# Substitutions in a minibinder against 7,8-dihydroneopterin aldolase

A surface that mixes small nonpolar side chains with charged ones poses a chemical problem: a binder must cover the nonpolar patches without cutting the charges off from water or a partner. The target, 7,8-dihydroneopterin aldolase from Alteromonadaceae, presents such a site across helices and adjoining loops. All structures and binding outcomes here are computed, not measured.

Target sequence: MQQIFIEGLSVPTLIGVYDWERTQQTILIMDLLIDADLTQAMTSDDVNHTIDYAAVAECVKEIGAATSFELLEALSKAIVDALCARFPVQKLVLKIEKPGILPDAQKVGIQITHEVRA

Starting binder, 69 residues: QKLSEDERFLLAIILIFYNSNKGNESEAEKSFSKFYDKAGGKFFPFSLEEAEALFKKYSKDEIEELLSQ

The predicted pose of the binder on its target:
Amino acid sequence: MQQIFIEGLSVPTLIGVYDWERTQQTILIMDLLIDADLTQAMTSDDVNHTIDYAAVAECVKEIGAATSFELLEALSKAIVDALCARFPVQKLVLKIEKPGILPDAQKVGIQITHEVRA
Amino acid sequence: QKLSEDERFLLAIILIFYNSNKGNESEAEKSFSKFYDKAGGKFFPFSLEEAEALFKKYSKDEIEELLSQ
Repeated sequence: MQQIFIEGLSVPTLIGVYDWERTQQTILIMDLLIDADLTQAMTSDDVNHTIDYAAVAECVKEIGAATSFELLEALSKAIVDALCARFPVQKLVLKIEKPGILPDAQKVGIQITHEVRA
Repeated sequence: QKLSEDERFLLAIILIFYNSNKGNESEAEKSFSKFYDKAGGKFFPFSLEEAEALFKKYSKDEIEELLSQ
């Protein structure tokens, strides 16, 4: 079992429940940690035997650009569902940070762990 | 079911647009079609017409059932 990670991915999206949030996108920062069996790629050196992290990032950014969820929880479920449907993910840790929303905090966010059942 | 991997992924995306639009079919279809016209070719081998046909073929509940298999 190996891991691919993407850290600090900027994802513009309409997110939040307040009126001012519904009229403009917020740039969320996302970290992804993806468990997958990459054993074949380790010997074959063939991109078709791994998870293409550029394709993962593009999928996440296009989902964010095209959706208008109110809750980070709902957005996170959408991202997890899409990635698990497209890529051979065995486990996904997704952290989403929303900067500057609380006066006395640098950021708030959610972190979820999803394990694919066989 | 005879769903291809590409069809299953497309149905998962369609369900996302239903959920993003609170289950409103008309708004989900509109936003899905806009997404697909802009970006669908990056992820799917289907034409816009084929993707829209798949959107109309199944209800939200049918998609949830198909993806649970």

Each design makes substitutions in the template, the best binder so far, which is initially the starting sequence.

## I16A/F43M

Q: Binder I16, in helix 1, touches target F69 and A78; F43, in helix 2, meets target E58, C59, E62 and R86. Does I16A/F43M reduce predicted binding?

A: Yes, it reduces it, and the template stays. A16 keeps only target A78, and M43 only C59 and E62. Binder F9 trades target A85 for C59, and I13 reaches target I63. Lost coverage may outweigh these gains, though neither substitution is tested alone.

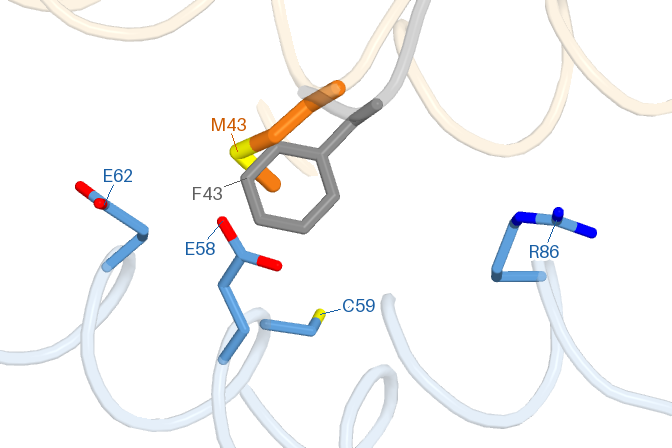
F43M beside target E58, C59, E62 and R86, with the old side chain gray, the new one orange and target residues blue. These views use one predicted model apiece and draw its polar contacts as dashes; a bond that most other predictions lack is treated as absent in the text.

## I16M/K38G

Q: Binder I16 rests against target F69 and A78, while K38, in helix 2, forms a salt bridge with target E62. What is the expected effect of I16M/K38G?

A: It is expected to diminish binding greatly. M16 adds target I63 and T67, but G38 makes no lasting contact, and target E62 also loses its contact with binder A39 and its bridge to K42. Lost charge pairing and glycine's tendency to loosen helices are plausible causes.

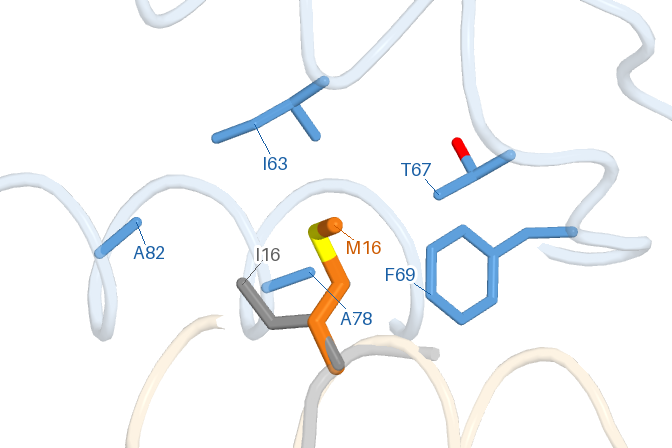
I16M beside target I63, T67, F69 and A78.

## F9V/F17W

Q: In binder helix 1, F9 lies against target A82, A85 and R86, and F17 covers target A66. How would binding shift with F9V/F17W?

A: It would likely weaken sharply, with no reliable complex predicted. Valine may be too short to replace the ring, or tryptophan too bulky for its place.

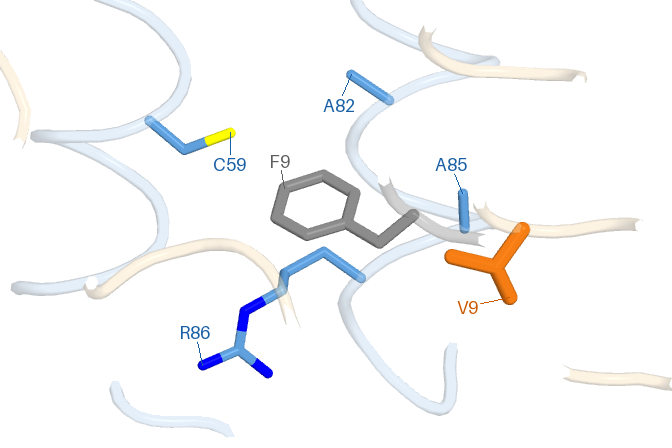
F9V beside target C59, A82, A85 and R86.

## K42Q/F43N

Q: Binder K42, in helix 2, pairs with target E58 and E62, and F43 touches both, plus target C59 and R86. Does K42Q/F43N reduce predicted binding?

A: Yes, severely, and the binder's placement becomes uncertain. Removing a positive charge and a nonpolar ring together probably leaves this end of the helix with little grip.

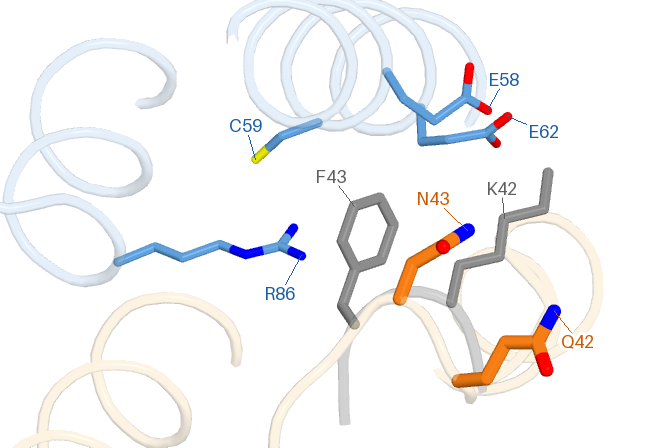
K42Q/F43N beside target E58, C59, E62 and R86.

## I16A/A39N/S68A

Q: Binder I16 contacts target F69 and A78, and A39, in helix 2, contacts target E62. The binder's S68, in helix 4, has no regular target partner. What effect is expected from I16A/A39N/S68A?

A: It is expected to diminish binding. A16 and N39 only graze the old partners, A68 stays uninvolved, and binder K38 loses its bridge to target E62. New contacts, including binder A12 with target D81, apparently fail to compensate.

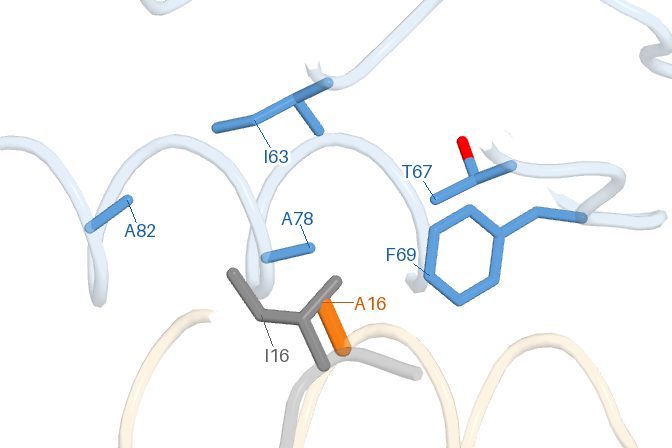
I16A beside target F69 and A78.

## F35I/A39V

Q: In binder helix 2, F35 lies on target E62 and A66, and A39 also meets E62. How would binding shift if the binder took on F35I/A39V?

A: It is predicted to weaken greatly, with no dependable bound arrangement. Both new side chains branch close to the backbone, and together they may disturb how the helix sits. Losing the ring could also matter.

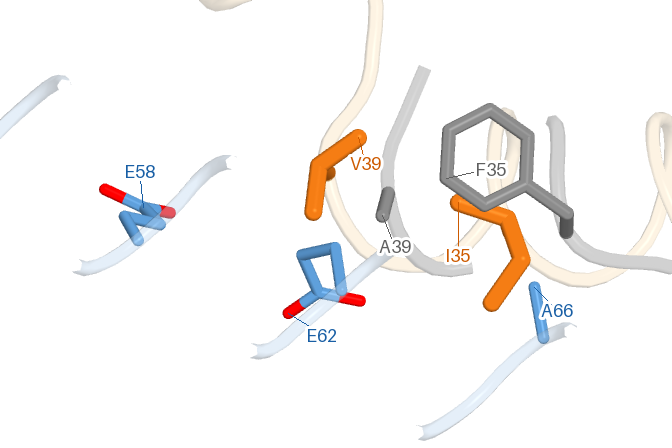
F35I/A39V beside target E58, E62 and A66.

## E5R/F43M

Q: Binder E5, in helix 1, makes no lasting target contact, while F43 touches target E58, C59, E62 and R86. Does E5R/F43M reduce predicted binding?

A: No, it increases it, and this design becomes the template. R5 hydrogen-bonds to the backbone of target F87, M43 lies against target C59 and R86, and binder I13 gains target I63. Arginine offers a long reach and hydrogen-bond donors that glutamate lacks, while methionine preserves nonpolar contact. Either or both may contribute.

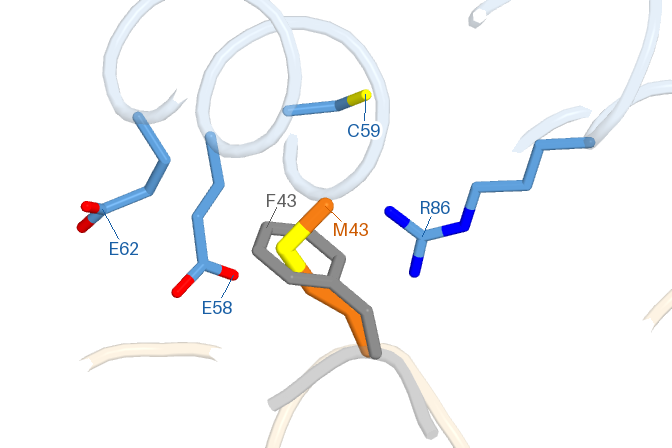
F43M beside target E58, C59, E62 and R86.

## F17Y/N19S/A39V

Q: In the new template, F17 touches target A66 and T67, N19 in helix 1 grazes target F69, and A39 meets target E62. What is the expected effect of F17Y/N19S/A39V?

A: Binding is expected to fall steeply, and no trustworthy complex emerges. Burying tyrosine's hydroxyl against target A66 could be costly, but the other substitutions cloud that inference.

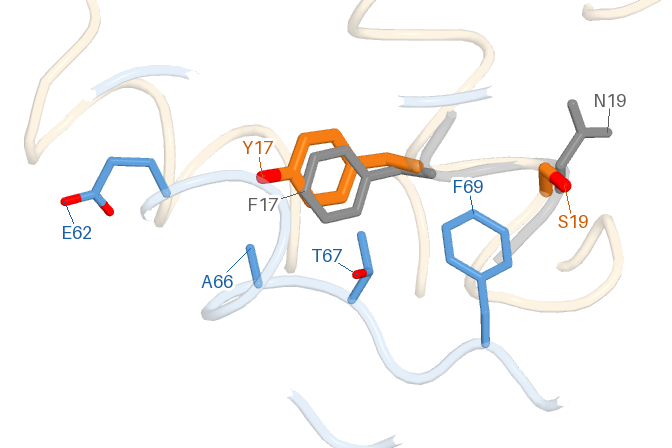
F17Y/N19S beside target A66, T67 and F69.

## R5M/K42R/M43A

Q: Binder R5 bonds to the backbone of target F87, K42 pairs with target E58, and M43 touches target C59 and R86. How would binding shift with R5M/K42R/M43A?

A: It would likely weaken sharply, as the binder has no convincing modelled position. R42 retains the charge, but M5 cannot donate the side-chain hydrogen bond, and A43 probably leaves a gap over target C59.

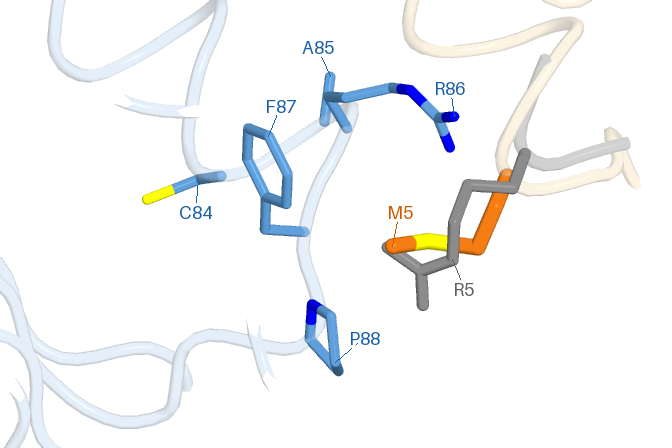
R5M beside target R86, F87 and P88.

## I16A/F46M

Q: Binder I16 rests on target F69 and A78, while F46, in a binder loop, has no consistent target contact. Does I16A/F46M reduce predicted binding?

A: Yes, it reduces it. A16 hardly reaches either partner, and M46 remains off the interface. Binder A12, N19 and S20 gain interactions with target D81, F69 and S68, respectively. These may not offset looser packing here, or M46 may affect the binder's own fold.

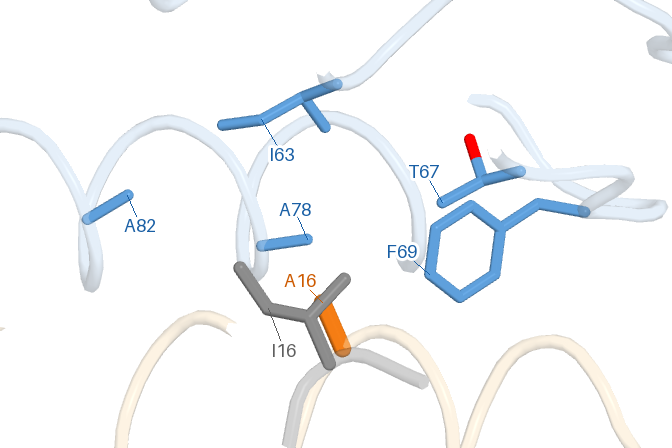
I16A beside target T67, F69 and A78.

## I16A/N24D

Q: Binder I16 touches target F69 and A78, and loop residue N24 has no steady partner on the target. What effect is expected from I16A/N24D?

A: It is expected to diminish binding. A16 only brushes those target residues and D24 makes no lasting contact, although binder A12 reaches target D81. Thinner packing in this template may be responsible, as may extra negative charge against an acidic site.

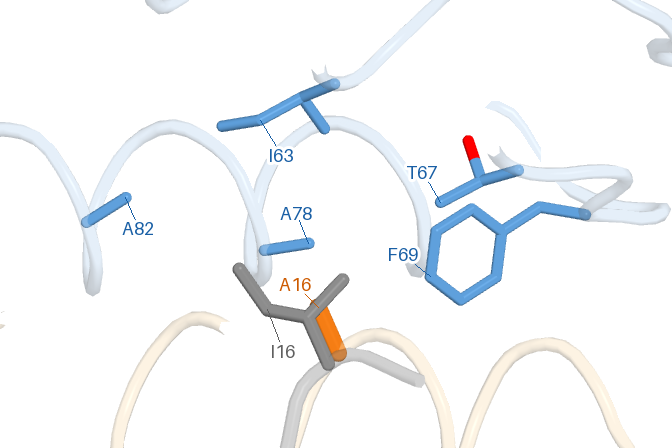
I16A beside target I63, F69 and A78.

## F9I/A39T

Q: Binder F9 now spans target C59, A82, A85 and R86, and A39 meets target E62. How would binding shift with F9I/A39T?

A: It is predicted to weaken greatly, leaving the bound arrangement uncertain. As with valine, a branched aliphatic side chain may not replace the broad ring at position 9, though both designs carry another substitution.

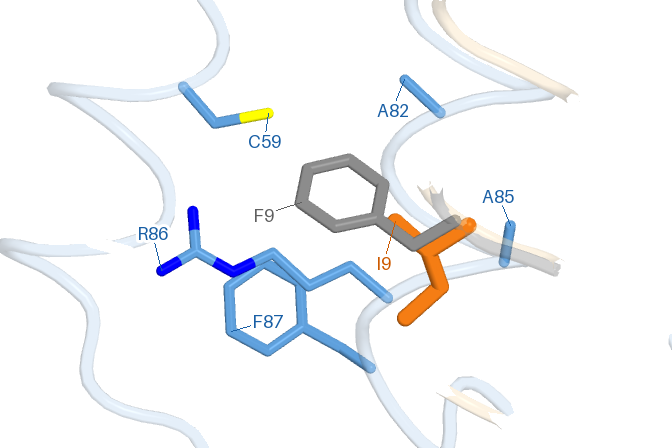
F9I, laid onto the template's pose, beside target C59, A82, A85 and R86.

## K42D/M43L

Q: Binder K42 forms a salt bridge with target E58, and M43 contacts target C59 and R86. Does K42D/M43L reduce predicted binding?

A: Yes, by a large margin. D42 puts a negative charge near target E58, L43 contacts target E58 and E62 instead of its former partners, and binder K38 loses its bridge to E62. Repulsion probably contributes, perhaps alongside the displaced packing.

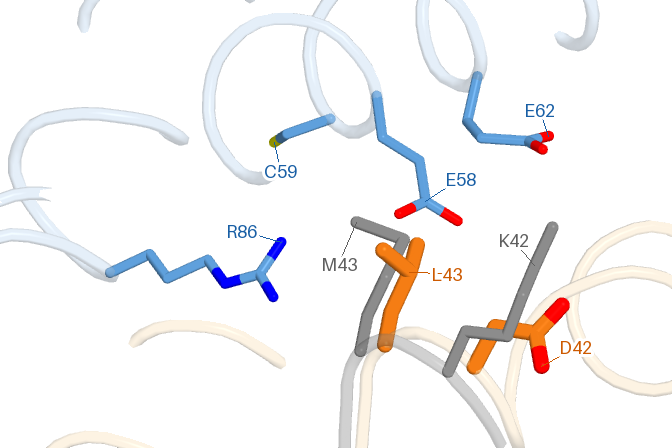
K42D/M43L beside target E58, C59, E62 and R86.

## I13V/F35Y

Q: Binder I13, in helix 1, touches target I63, and F35 covers target E62 and A66. What is the expected effect of I13V/F35Y?

A: It is expected to diminish binding greatly. The shorter V13 loses its contact, Y35 keeps only target A66, and binder K38 no longer pairs with target E62. A nonpolar gap and a hydroxyl that disturbs nearby charge pairing are both possible reasons.

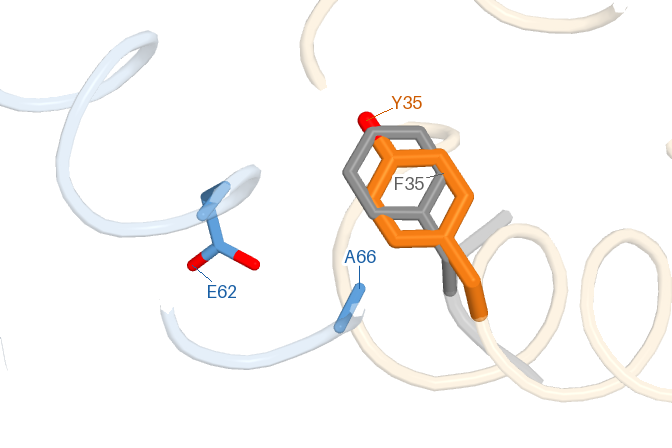
F35Y beside target E62 and A66.

## S20N/K38R

Q: Binder S20, in helix 1, touches target T67 and F69 and hydrogen-bonds to the backbone of target S68. Binder K38 pairs with target E62. How would binding shift with S20N/K38R?

A: It is predicted to strengthen, and this design becomes the template. N20 keeps serine's interactions and adds packing and hydrogen bonding with target S68, while R38 preserves the salt bridge. Binder K22 loses its bridge to target E70, and F35 loses target E62. Asparagine's longer amide may suit the target loop, and arginine may pair better with glutamate.

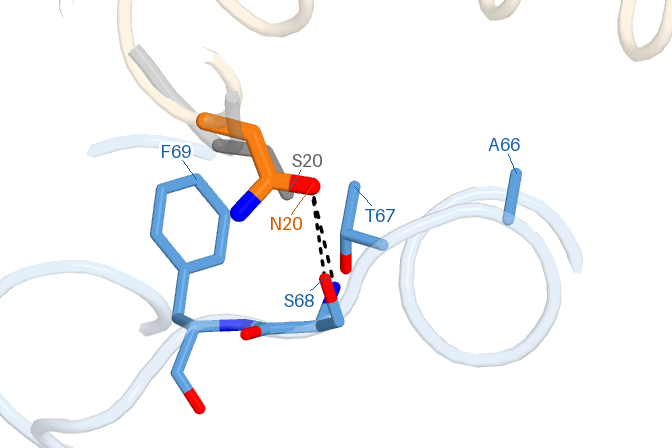
S20N beside target T67, S68 and F69.

## I16A/A39V/A53K

Q: Binder I16 contacts target F69 and A78, A39 meets target E62, and A53, in helix 3, has no lasting target contact. Does I16A/A39V/A53K reduce predicted binding?

A: No, it increases it, and all three substitutions are kept. A16 rests on target A78, V39 grazes target E62, and K53 stays off the interface. Binder A12 gains target D81, and K22 regains its bridge to target E70.

Both I16A and A39V appear in earlier losing designs, so their effects seem to depend on context. With N20 and R38 present, the helices may settle differently, and K53 may favor an acidic target from a distance. The contacts do not fully explain the reversal.

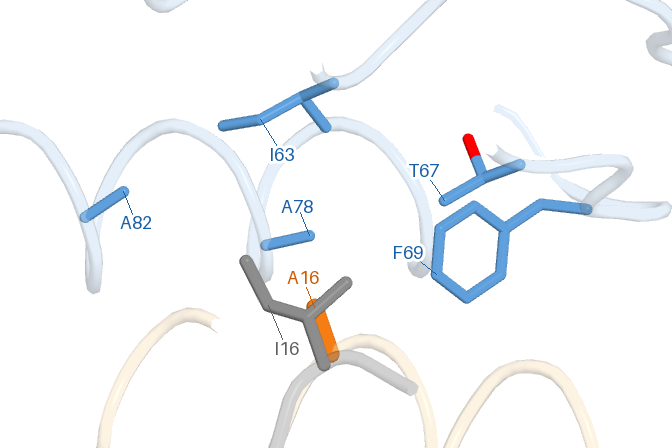
I16A beside target F69, A78 and A82.

## E5R/I16A/S20N/K38R/A39V/F43M/A53K

The best design overall carries these substitutions and is predicted to bind far better than the start, with a confidently modelled interface.

Final sequence: QKLSRDERFLLAIILAFYNNNKGNESEAEKSFSKFYDRVGGKMFPFSLEEAEKLFKKYSKDEIEELLSQ

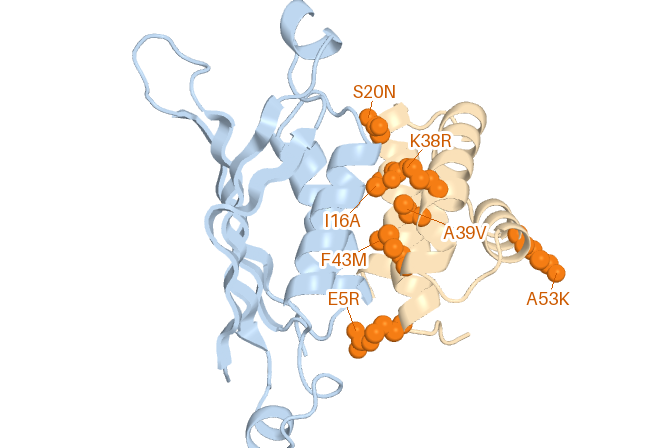
The whole final complex, with the target pale blue, the binder pale orange and side chains that differ from the start as orange spheres.

## What this target wants from a binder

Along binder helix 1, the predictions favor a nonpolar face: F9 across target C59, A82, A85 and R86, I13 on target I63, and F17 on target A66. Small A12 and A16 meet target D81 and A78, although alanine at 16 succeeds only in the final combination. Polar groups flank this face, with R5 reaching the backbone of target F87, N20 the backbone of target S68, and loop residue K22 pairing with target E70.

Along helix 2, they favor F35 over target A66, a positive side chain at 38 for target E62, and a sizeable nonpolar one, such as methionine, at 43 for target C59. Lysine remains at 42, though it is not among the final contacts.

The predictions disfavor designs with an acid at 42, glycine at 38, smaller side chains at 9 or 13, replacements for the phenylalanines at 17 and 35, or alanine, asparagine or leucine at 43. Each warning comes from combined substitutions, so a residue that fares poorly in one setting may still suit another.